# Varying an antibody against a bacterial acetyltransferase

The starting design is an antibody Fv that sits on a bacterial acetyltransferase mainly through its heavy-chain loops. All structures and binding effects here are model predictions, so experiments might show something different.

Target: MTDLRFDFIDPRHPLYEGELELRFRVLREPLGHAREDVKFPFENESLHLVAHAGGVVQGCVLFNPEDAHSGRLFQMAVLPSLQGKGLGAKLVRALEDELRKRGFRHVHLHARAPVVPFYERLGYAVYDEPFVEVGIPHRHMQRDL

Starting design: VH: QVQLQESGPGLVKPSETLSLTCTVSGFSVSFGGWHWVRQAPGKGLEWLGVIFGGGDEIYNTPFTSRLTISVDTSKNQFSLKLSSVTAADTAVYYCARSHEGALSHWGQGTLVTVSS VL: EIVLTQSPDFQSVTPKEKVTITCRASQSVLKYLHWYQQKPDQSPKLLIKHASTLASGIPSRFSGSGSGTDFTLTINSLEAEDAATYYCQQSGKDPFTFGQGTKLEIK

Co-folded model of the target and the binder:
């Protein structure tokens, strides 16, 4: 991952279209969803972190603040060819570092069941009951920063 | 908890600029969406626009030429300026915070009367 | 611009009855439809977000349902304090828009 950069962007940034394409390929296309289903109407309310090199978005993660000190991590995606190589962990850690600087102290997320161990290794803990979201089993997970 | 409060003149002359400030406590204006909504006497709610913590602005179409929404992070405030007002701009003006598109917190509202 | 049409405009109801208010969007807003209660001389208060999620502190007699273009707010056992004007609002597409309102009165 030489020359890999991590930048916070907004929907006006040149890399935003690449972020949307990555989110489509990783999170929506496997579910049979359309490209139009990628954007949330609240994209501007969220922090967007992208990992990129040479103008290509290789990974992303979003954060949606809920109150002054907490919020939800979502839309975690890594290019399939780069999965399992630590980029996801780097994205989460870079996000957490920025969140601490901004005064956030608590993060929660909805993890698809197979990725629970990934977040557990990063210090997230399961809470509450299992649930189904977009037809897929999920767990609530959280961490104090 | 998050609280919003509008302030500004209650009376504005036609053709002048209506200027309001919303003071936010319990949350930073650097995050989320910060909206202005108005309600003419006896009428429904009309969305005017939003400014996001990242600086992006969206205005309702009739207001794109007259409305400016801005943020002052040092005071934790956001503001509305509506130029060239007429009697049709007489309304109660609300500031509000959005969370995932829902207007979760509202100010108490302030009546602005446009009159000669 | 997405037009939200509420029905009815006005309803007079007896306490403890079930009340249903509808909101129809001119285009799909998915689940991004929210409900507000406004009493005279007060700010609107969020009741339901994202079609069906009850906002914090709102009594469980309020519920919401629907998706796409057709949405319903239900008050299962009306109380006197529920006399108010109710608005739907969409955030599925810019600009945000509100329905025209439904006024509930107590018989």
């Amino acid at each position: 991952m030489t020359d890999l950069r991590f930048d916070f962007i907004d929907p006006r940034h040149p890399l935003y279209e690449g972020e949307l394409e990555l989110r489509f390929r990783v999170l929506r296309e496997p579910l049979g969803h359309a490209r139009e289903d990628v954007k949330f109407p609240f994209e501007n309310e969220s922090l967007h972190l992208v990992a990129h090199a040479g103008g290509v978005v290789q990974g992303c993660v979003l954060f949606n603040p809920e109150d002054a000190h907490s919020g939800r991590l979502f839309q975690m995606a890594v290019l399939p060819s780069l999965q399992g190589k630590g980029l996801g962990a780097k994205l989460v850690r870079a996000l957490e570092d920025e969140l601490r600087k901004r005064g956030f102290r608590h993060v929660h997320l909805h993890a698809r069941a197979p990725v629970v161990p990934f977040y557990e290794r990063l210090g997230y803990a399961v809470y509450d009951e299992p649930f189904v979201e977009v037809g897929i089993p999920h767990r609530h997970m959280q961490r104090d920063l | 908890q998050v609280q919003l409060q509008e302030s500004g003149p209650g009376l504005v002359k036609p053709s002048e600029t209506l200027s309001l400030t919303c003071t936010v406590s319990g949350f930073s204006v650097s995050f989320g969406g910060w909206h202005w909504v108005r309600q003419a006497p006896g009428k429904g709610l009309e969305w005017l626009g939003v400014i996001f913590g990242g600086g992006d602005e969206i205005y309702n179409t009739p207001f794109t030429s007259r409305l400016t929404i801005s943020v002052d992070t040092s005071k934790n405030q956001f503001s509305l300026k509506l130029s060239s007002v007429t009697a049709a701009d007489t309304a109660v003006y609300y500031c509000a915070r959005s969370h995932e598109g829902a207007l979760s917190h509202w100010g108490q509202g302030t009546l602005v009367t446009v009159s000669s | 611009e997405i037009v939200l049409t509420q029905s009815p405009d006005f309803q007079s109801v007896t306490p403890k009855e079930k009340v249903t208010i509808t909101c129809r969007a001119s285009q799909s807003v998915l689940k991004y439809l929210h409900w507000y209660q406004q009493k005279p001389d007060q700010s609107p208060k969020l009741l339901i977000k994202h079609a069906s999620t009850l906002a914090s502190g709102i009594p469980s007699r309020f519920s919401g349902s629907g998706s796409g273009t057709d949405f319903t707010l239900t008050i299962n056992s009306l109380e006197a304090e529920d006399a108010a004007t109710y608005y739907c609002q969409q955030s599925g597409k810019d600009p945000f828009t509100f329905g025209q309102g439904t006024k509930l009165e107590i018989k």

Numbering is sequential along each chain, not an antibody scheme. CDR-H1 rests on the target around P65, and CDR-H2 meets target R12, N44 and E45. CDR-H3 makes polar contacts with target E45, N64, E66 and R72, while CDR-L1 covers target P41 and F42.

## Round 1: heavy-chain E100S + light-chain S91N

Heavy-chain E100 contacts target F42, E45 and N64 and forms a salt bridge with R72. Light-chain S91 grazes target P41. Would these substitutions hurt the binder's grip?

Result: Yes, they are predicted to weaken binding.

S100 keeps every contact except the salt bridge, and N91 rests against target P41. The lost charge pair is the likeliest cause, though neither substitution is tested alone.

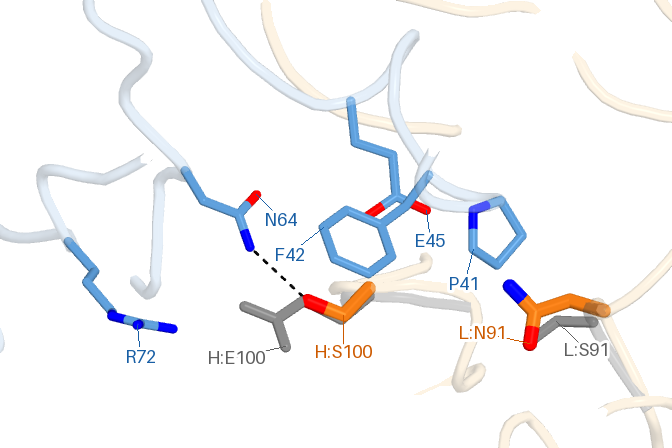
Heavy-chain E100S + light-chain S91N near target P41 and R72, with old side chains gray, new ones orange and target residues blue. Only one of the repeated predictions is pictured each time, with dashes for its possible hydrogen bonds; the text goes by what most predictions agree on, which may be fewer bonds.

## Round 2: heavy-chain H99F + E100N

H99 touches target E66 and hydrogen-bonds to the P65 backbone, while E100 pairs with target R72. Is this variant predicted to improve on the incumbent, still the starting design?

Result: No, it is a large predicted step backward.

The variant cannot be placed reliably. Phenylalanine cannot supply histidine's hydrogen bond and asparagine lacks a charge, so either could contribute.

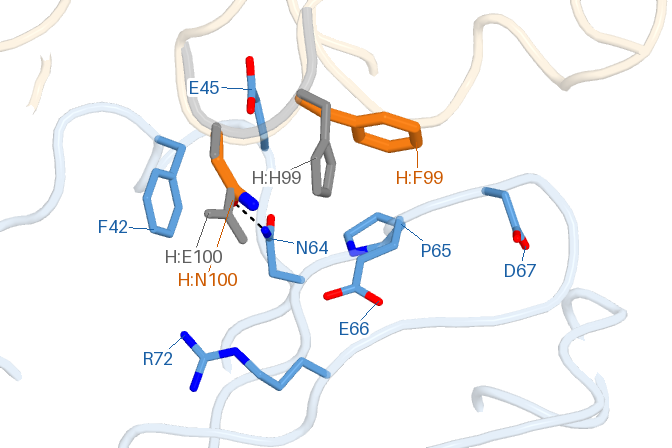
Heavy-chain H99F + E100N beside target P65, E66 and R72.

## Round 3: heavy-chain G26I + F52L

G26 brushes target A68, and F52 lies against target N44 and E45. Does this pair compromise binding?

Result: Yes, predicted binding is badly compromised.

No trustworthy pose emerges, so contacts cannot explain the drop.

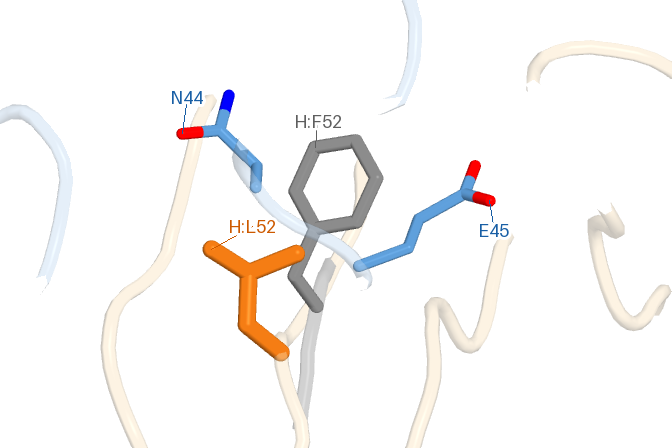
Heavy-chain F52L beside target N44 and E45.

## Round 4: heavy-chain F52N + R97N

F52 covers target N44 and E45, and R97 hydrogen-bonds to the target's E66 backbone. What would you anticipate from asparagine at both positions?

Result: A steep decline in predicted binding.

The binding geometry is uncertain. The shorter side chains may fail to reach their former partners.

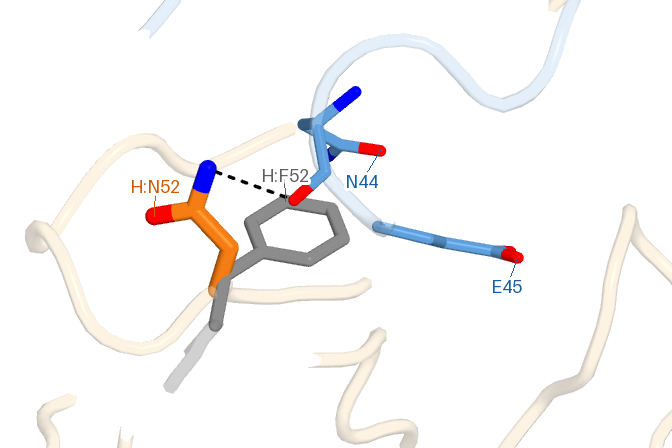
Heavy-chain F52N with target N44 and E45.

## Round 5: heavy-chain F31K + F52Q

F31 nestles against target P65, R102 and F104, and F52 against target N44 and E45. How does replacing both rings affect affinity?

Result: Predicted affinity decreases sharply.

There is no dependable pose, but lysine plausibly suits a largely nonpolar patch beside an arginine poorly.

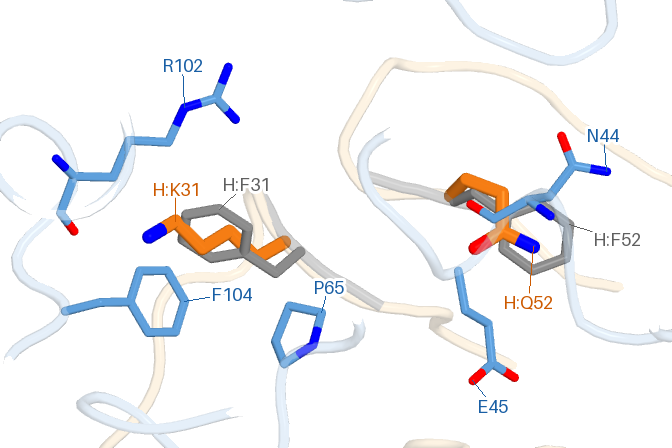
Heavy-chain F31K + F52Q laid onto the incumbent's pose, near target N44, E45, P65, R102 and F104.

## Round 6: heavy-chain F52S + D56N

F52 contacts target N44 and E45. D56 forms a salt bridge with target R12 but sits near the negatively charged target D10. Do these substitutions leave binding intact?

Result: Yes, predicted binding is essentially untouched, and the incumbent stays.

S52 still touches target N44, and N56 trades the salt bridge for hydrogen bonds to that residue. These bonds and the relieved repulsion may offset the losses, which include hydrogen bonds from CDR-H3.

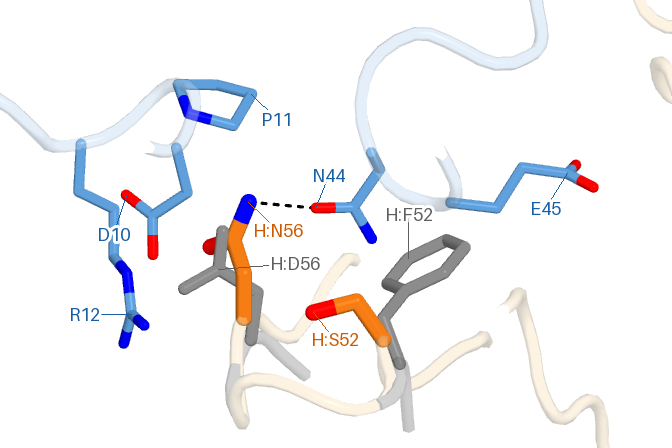
Heavy-chain F52S + D56N among target D10, R12, N44 and E45.

## Round 7: heavy-chain G54N + light-chain Y32F

Heavy-chain G54 skims target D10, and light-chain Y32 rests on target P41 and F42. Would this variant loosen the binder's grip?

Result: No, binding is expected to hold steady, and the incumbent remains.

N54 hydrogen-bonds to target N44, and F32 contacts target F40 and P41. Heavy-chain G101 loses its bond to target E45, so gains and losses may cancel.

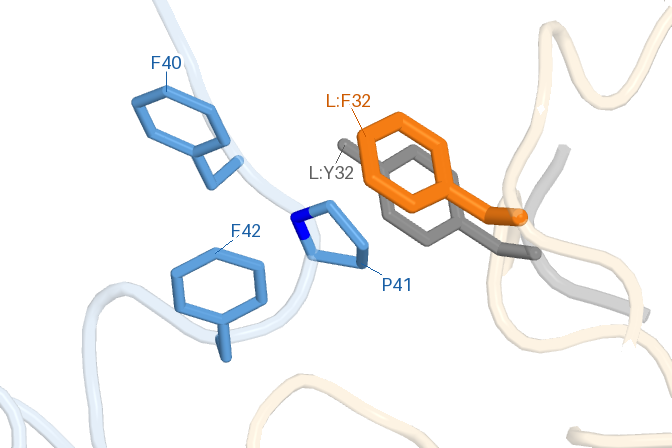
Light-chain Y32F beside target F40, P41 and F42.

## Round 8: light-chain Y32F + T53V

Y32 covers target P41 and F42, whereas T53 has no consistent target contact. Is this pair an improvement on the incumbent?

Result: No, it is a predicted step backward.

The pose shifts, F32 touches only target P41, and V53 gains no stable contact. Since Y32F is tolerated in round 7, its companion substitution seems to matter, though the contacts do not show how.

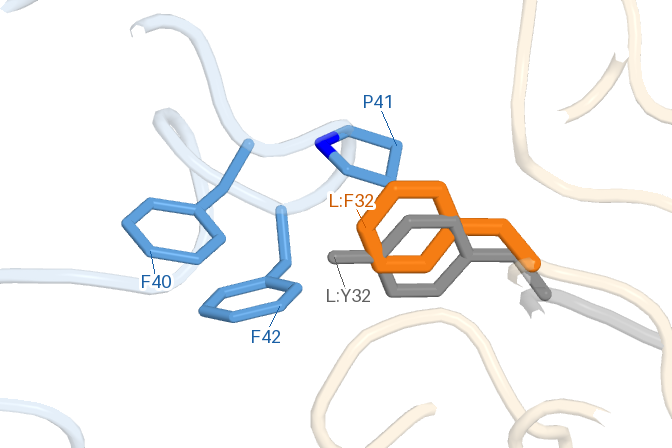
Light-chain Y32F with target F40, P41 and F42.

## Round 9: heavy-chain E100H + light-chain Y32Q

Heavy-chain E100 pairs with target R72, and light-chain Y32 lies on target P41 and F42. Does changing both compromise binding?

Result: Yes, modelled binding suffers severely.

The antibody's placement is unresolved. Losing both a negative charge and an aromatic surface is a plausible cause.

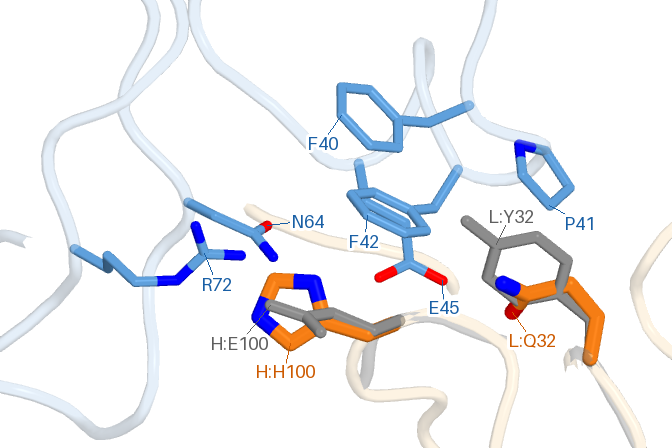
Heavy-chain E100H + light-chain Y32Q laid onto the incumbent's pose, near target P41, F42 and R72.

## Round 10: heavy-chain F27H + F52L

F27 presses against target P65, D67 and A68, and F52 against target N44 and E45. What outcome would you expect?

Result: A large decline in computed binding.

No reliable structure explains it. F52L also features in round 3, which casts suspicion on it without isolating it.

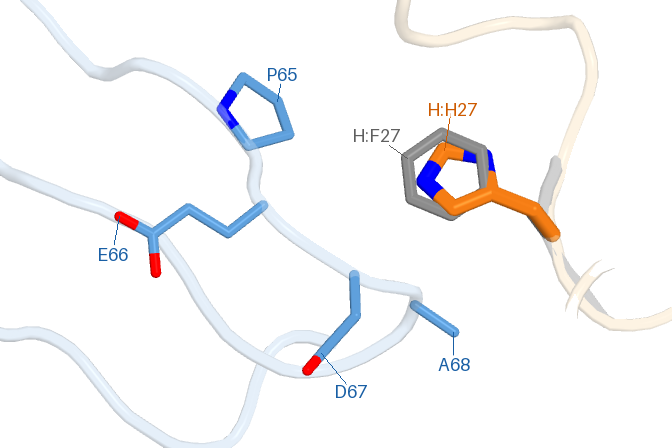
Heavy-chain F27H laid onto the incumbent's pose, near target P65, D67 and A68.

## Round 11: heavy-chain F31L + F52Y

F31 touches target P65, R102 and F104, while F52 meets target N44 and E45. What is the effect on affinity?

Result: Predicted affinity increases greatly, and this variant becomes the incumbent.

L31 keeps target P65 and F104 and exchanges R102 for L47. Y52 retains the old ring's contacts. In the heavy chain, G54 gains a backbone hydrogen bond to target R12 and D56 escapes target D10, although H99 and E100 each lose a hydrogen bond. Leucine may fit the nonpolar patch better, and tyrosine may suit its polar neighbours, but the credit belongs to the pair.

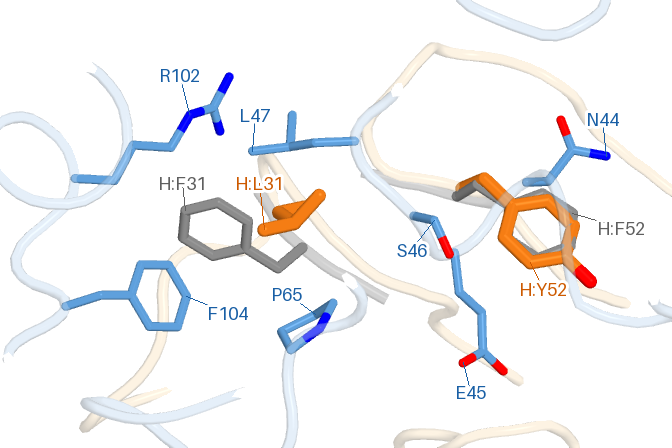
Heavy-chain F31L + F52Y among target N44, E45, L47, P65 and F104.

## Round 12: heavy-chain H99N + S104R

In the new incumbent, H99 leans on target E66, and S104 has no lasting target contact. Do these substitutions leave binding intact?

Result: Yes, and they improve predicted binding, so both join the incumbent.

N99 keeps the contact with target E66 and hydrogen-bonds to N64 and the P65 backbone. R104 bonds to the target's E66 backbone and forms a salt bridge with D67. Together they probably complement this acidic stretch with hydrogen-bond donors and positive charge.

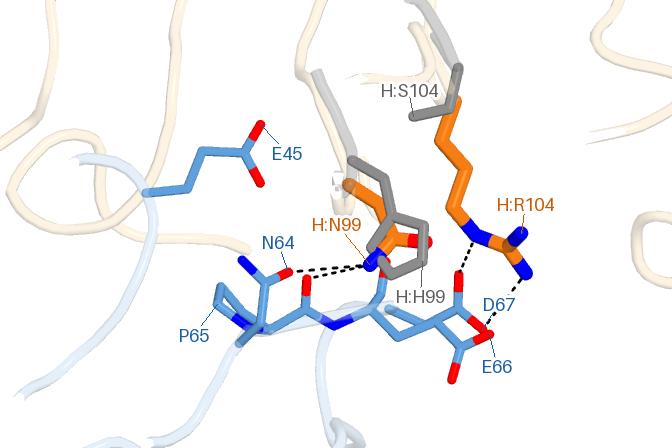
Heavy-chain H99N + S104R beside target N64, P65, E66 and D67.

## Round 13: heavy-chain F27R + L31E

F27 now touches target P65, D67, A68 and F104, and L31 touches target L47, P65 and F104. Would charges here hurt the binder's grip?

Result: Yes, they are predicted to weaken it greatly.

The pose is too uncertain to read. Burying charges against a mostly nonpolar surface is probably costly.

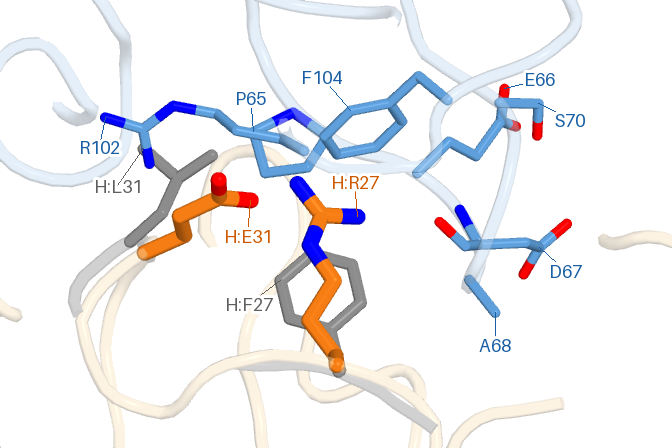
Heavy-chain F27R + L31E laid onto the incumbent's pose, near target P65, A68 and F104.

## Round 14: heavy-chain F27G + G101H

F27 covers the patch around target P65, and the G101 backbone hydrogen-bonds to target E45. Is binding compromised?

Result: Yes, predicted binding falls steeply.

G27 scarcely reaches target A68. H101 adds contacts with target P41 and F42, but heavy-chain N99 loses its hold on target N64 and E66. The missing ring and disturbed CDR-H3 likely outweigh the additions.

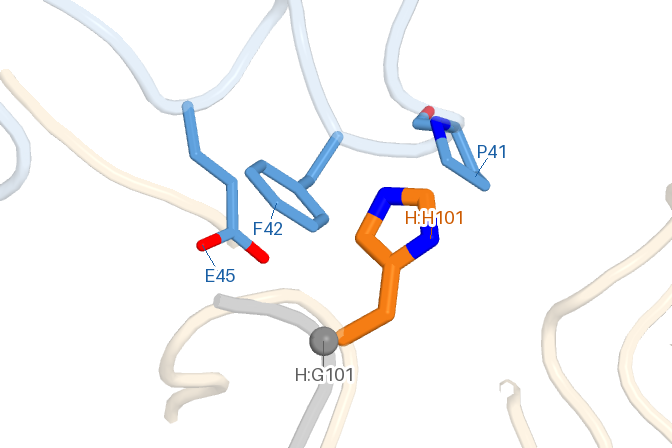
Heavy-chain G101H beside target P41, F42 and E45.

## Round 15: heavy-chain E100L + G101R

E100 pairs with target R72, and both positions make backbone hydrogen bonds to target E45. What would you anticipate here?

Result: A large decline in predicted binding.

L100 still lies against target F42 and N64 but loses the salt bridge. R101 reaches target P41 and F42, while heavy-chain R97 and N99 lose hydrogen bonds. Extra packing apparently cannot replace those polar contacts.

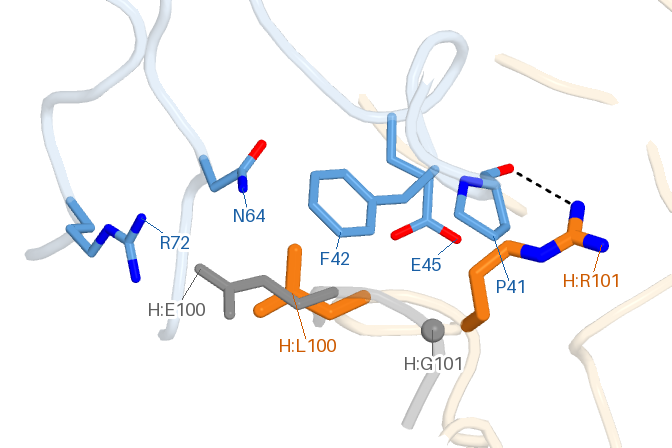
Heavy-chain E100L + G101R among target P41, F42, E45, N64 and R72.

## What this target wants

The best design carries heavy-chain F31L + F52Y + H99N + S104R. It has a confidently modelled interface and is predicted to bind far better than the start.

Final design: VH: QVQLQESGPGLVKPSETLSLTCTVSGFSVSLGGWHWVRQAPGKGLEWLGVIYGGGDEIYNTPFTSRLTISVDTSKNQFSLKLSSVTAADTAVYYCARSNEGALRHWGQGTLVTVSS VL: EIVLTQSPDFQSVTPKEKVTITCRASQSVLKYLHWYQQKPDQSPKLLIKHASTLASGIPSRFSGSGSGTDFTLTINSLEAEDAATYYCQQSGKDPFTFGQGTKLEIK

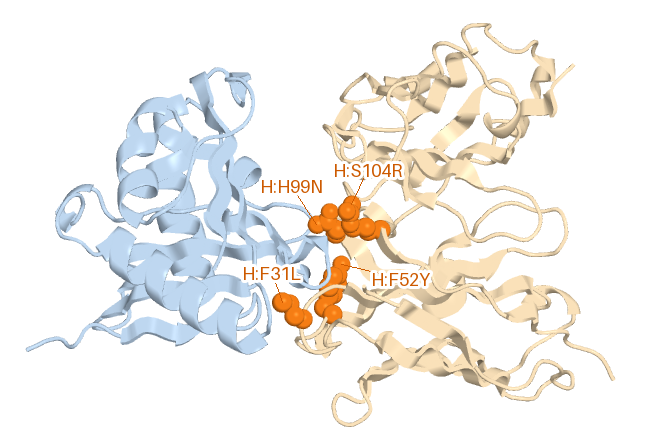
The final complex, with the target pale blue, the binder pale orange and side chains that differ from the start as orange spheres.

The predictions favor hydrophobic side chains at heavy-chain 27 and 31, against the patch around target P65 and F104. Over target N44 and E45, they favor heavy-chain Y52 paired with L31, although a ring is not essential: S52 is tolerated alongside N56.

In CDR-H3, they favor a polar network. Heavy-chain R97, N99 and R104 bond along target N64 to D67, while heavy-chain E100 pairs with target R72, and heavy-chain S98 and G101 hold target E45. Light-chain Y32 adds an aromatic contact with target P41.

They disfavor charges at heavy-chain 27 and 31, losing the acid at 100, and bulk at 101. Because every substitution is tested with a partner, these single-position preferences remain inferences.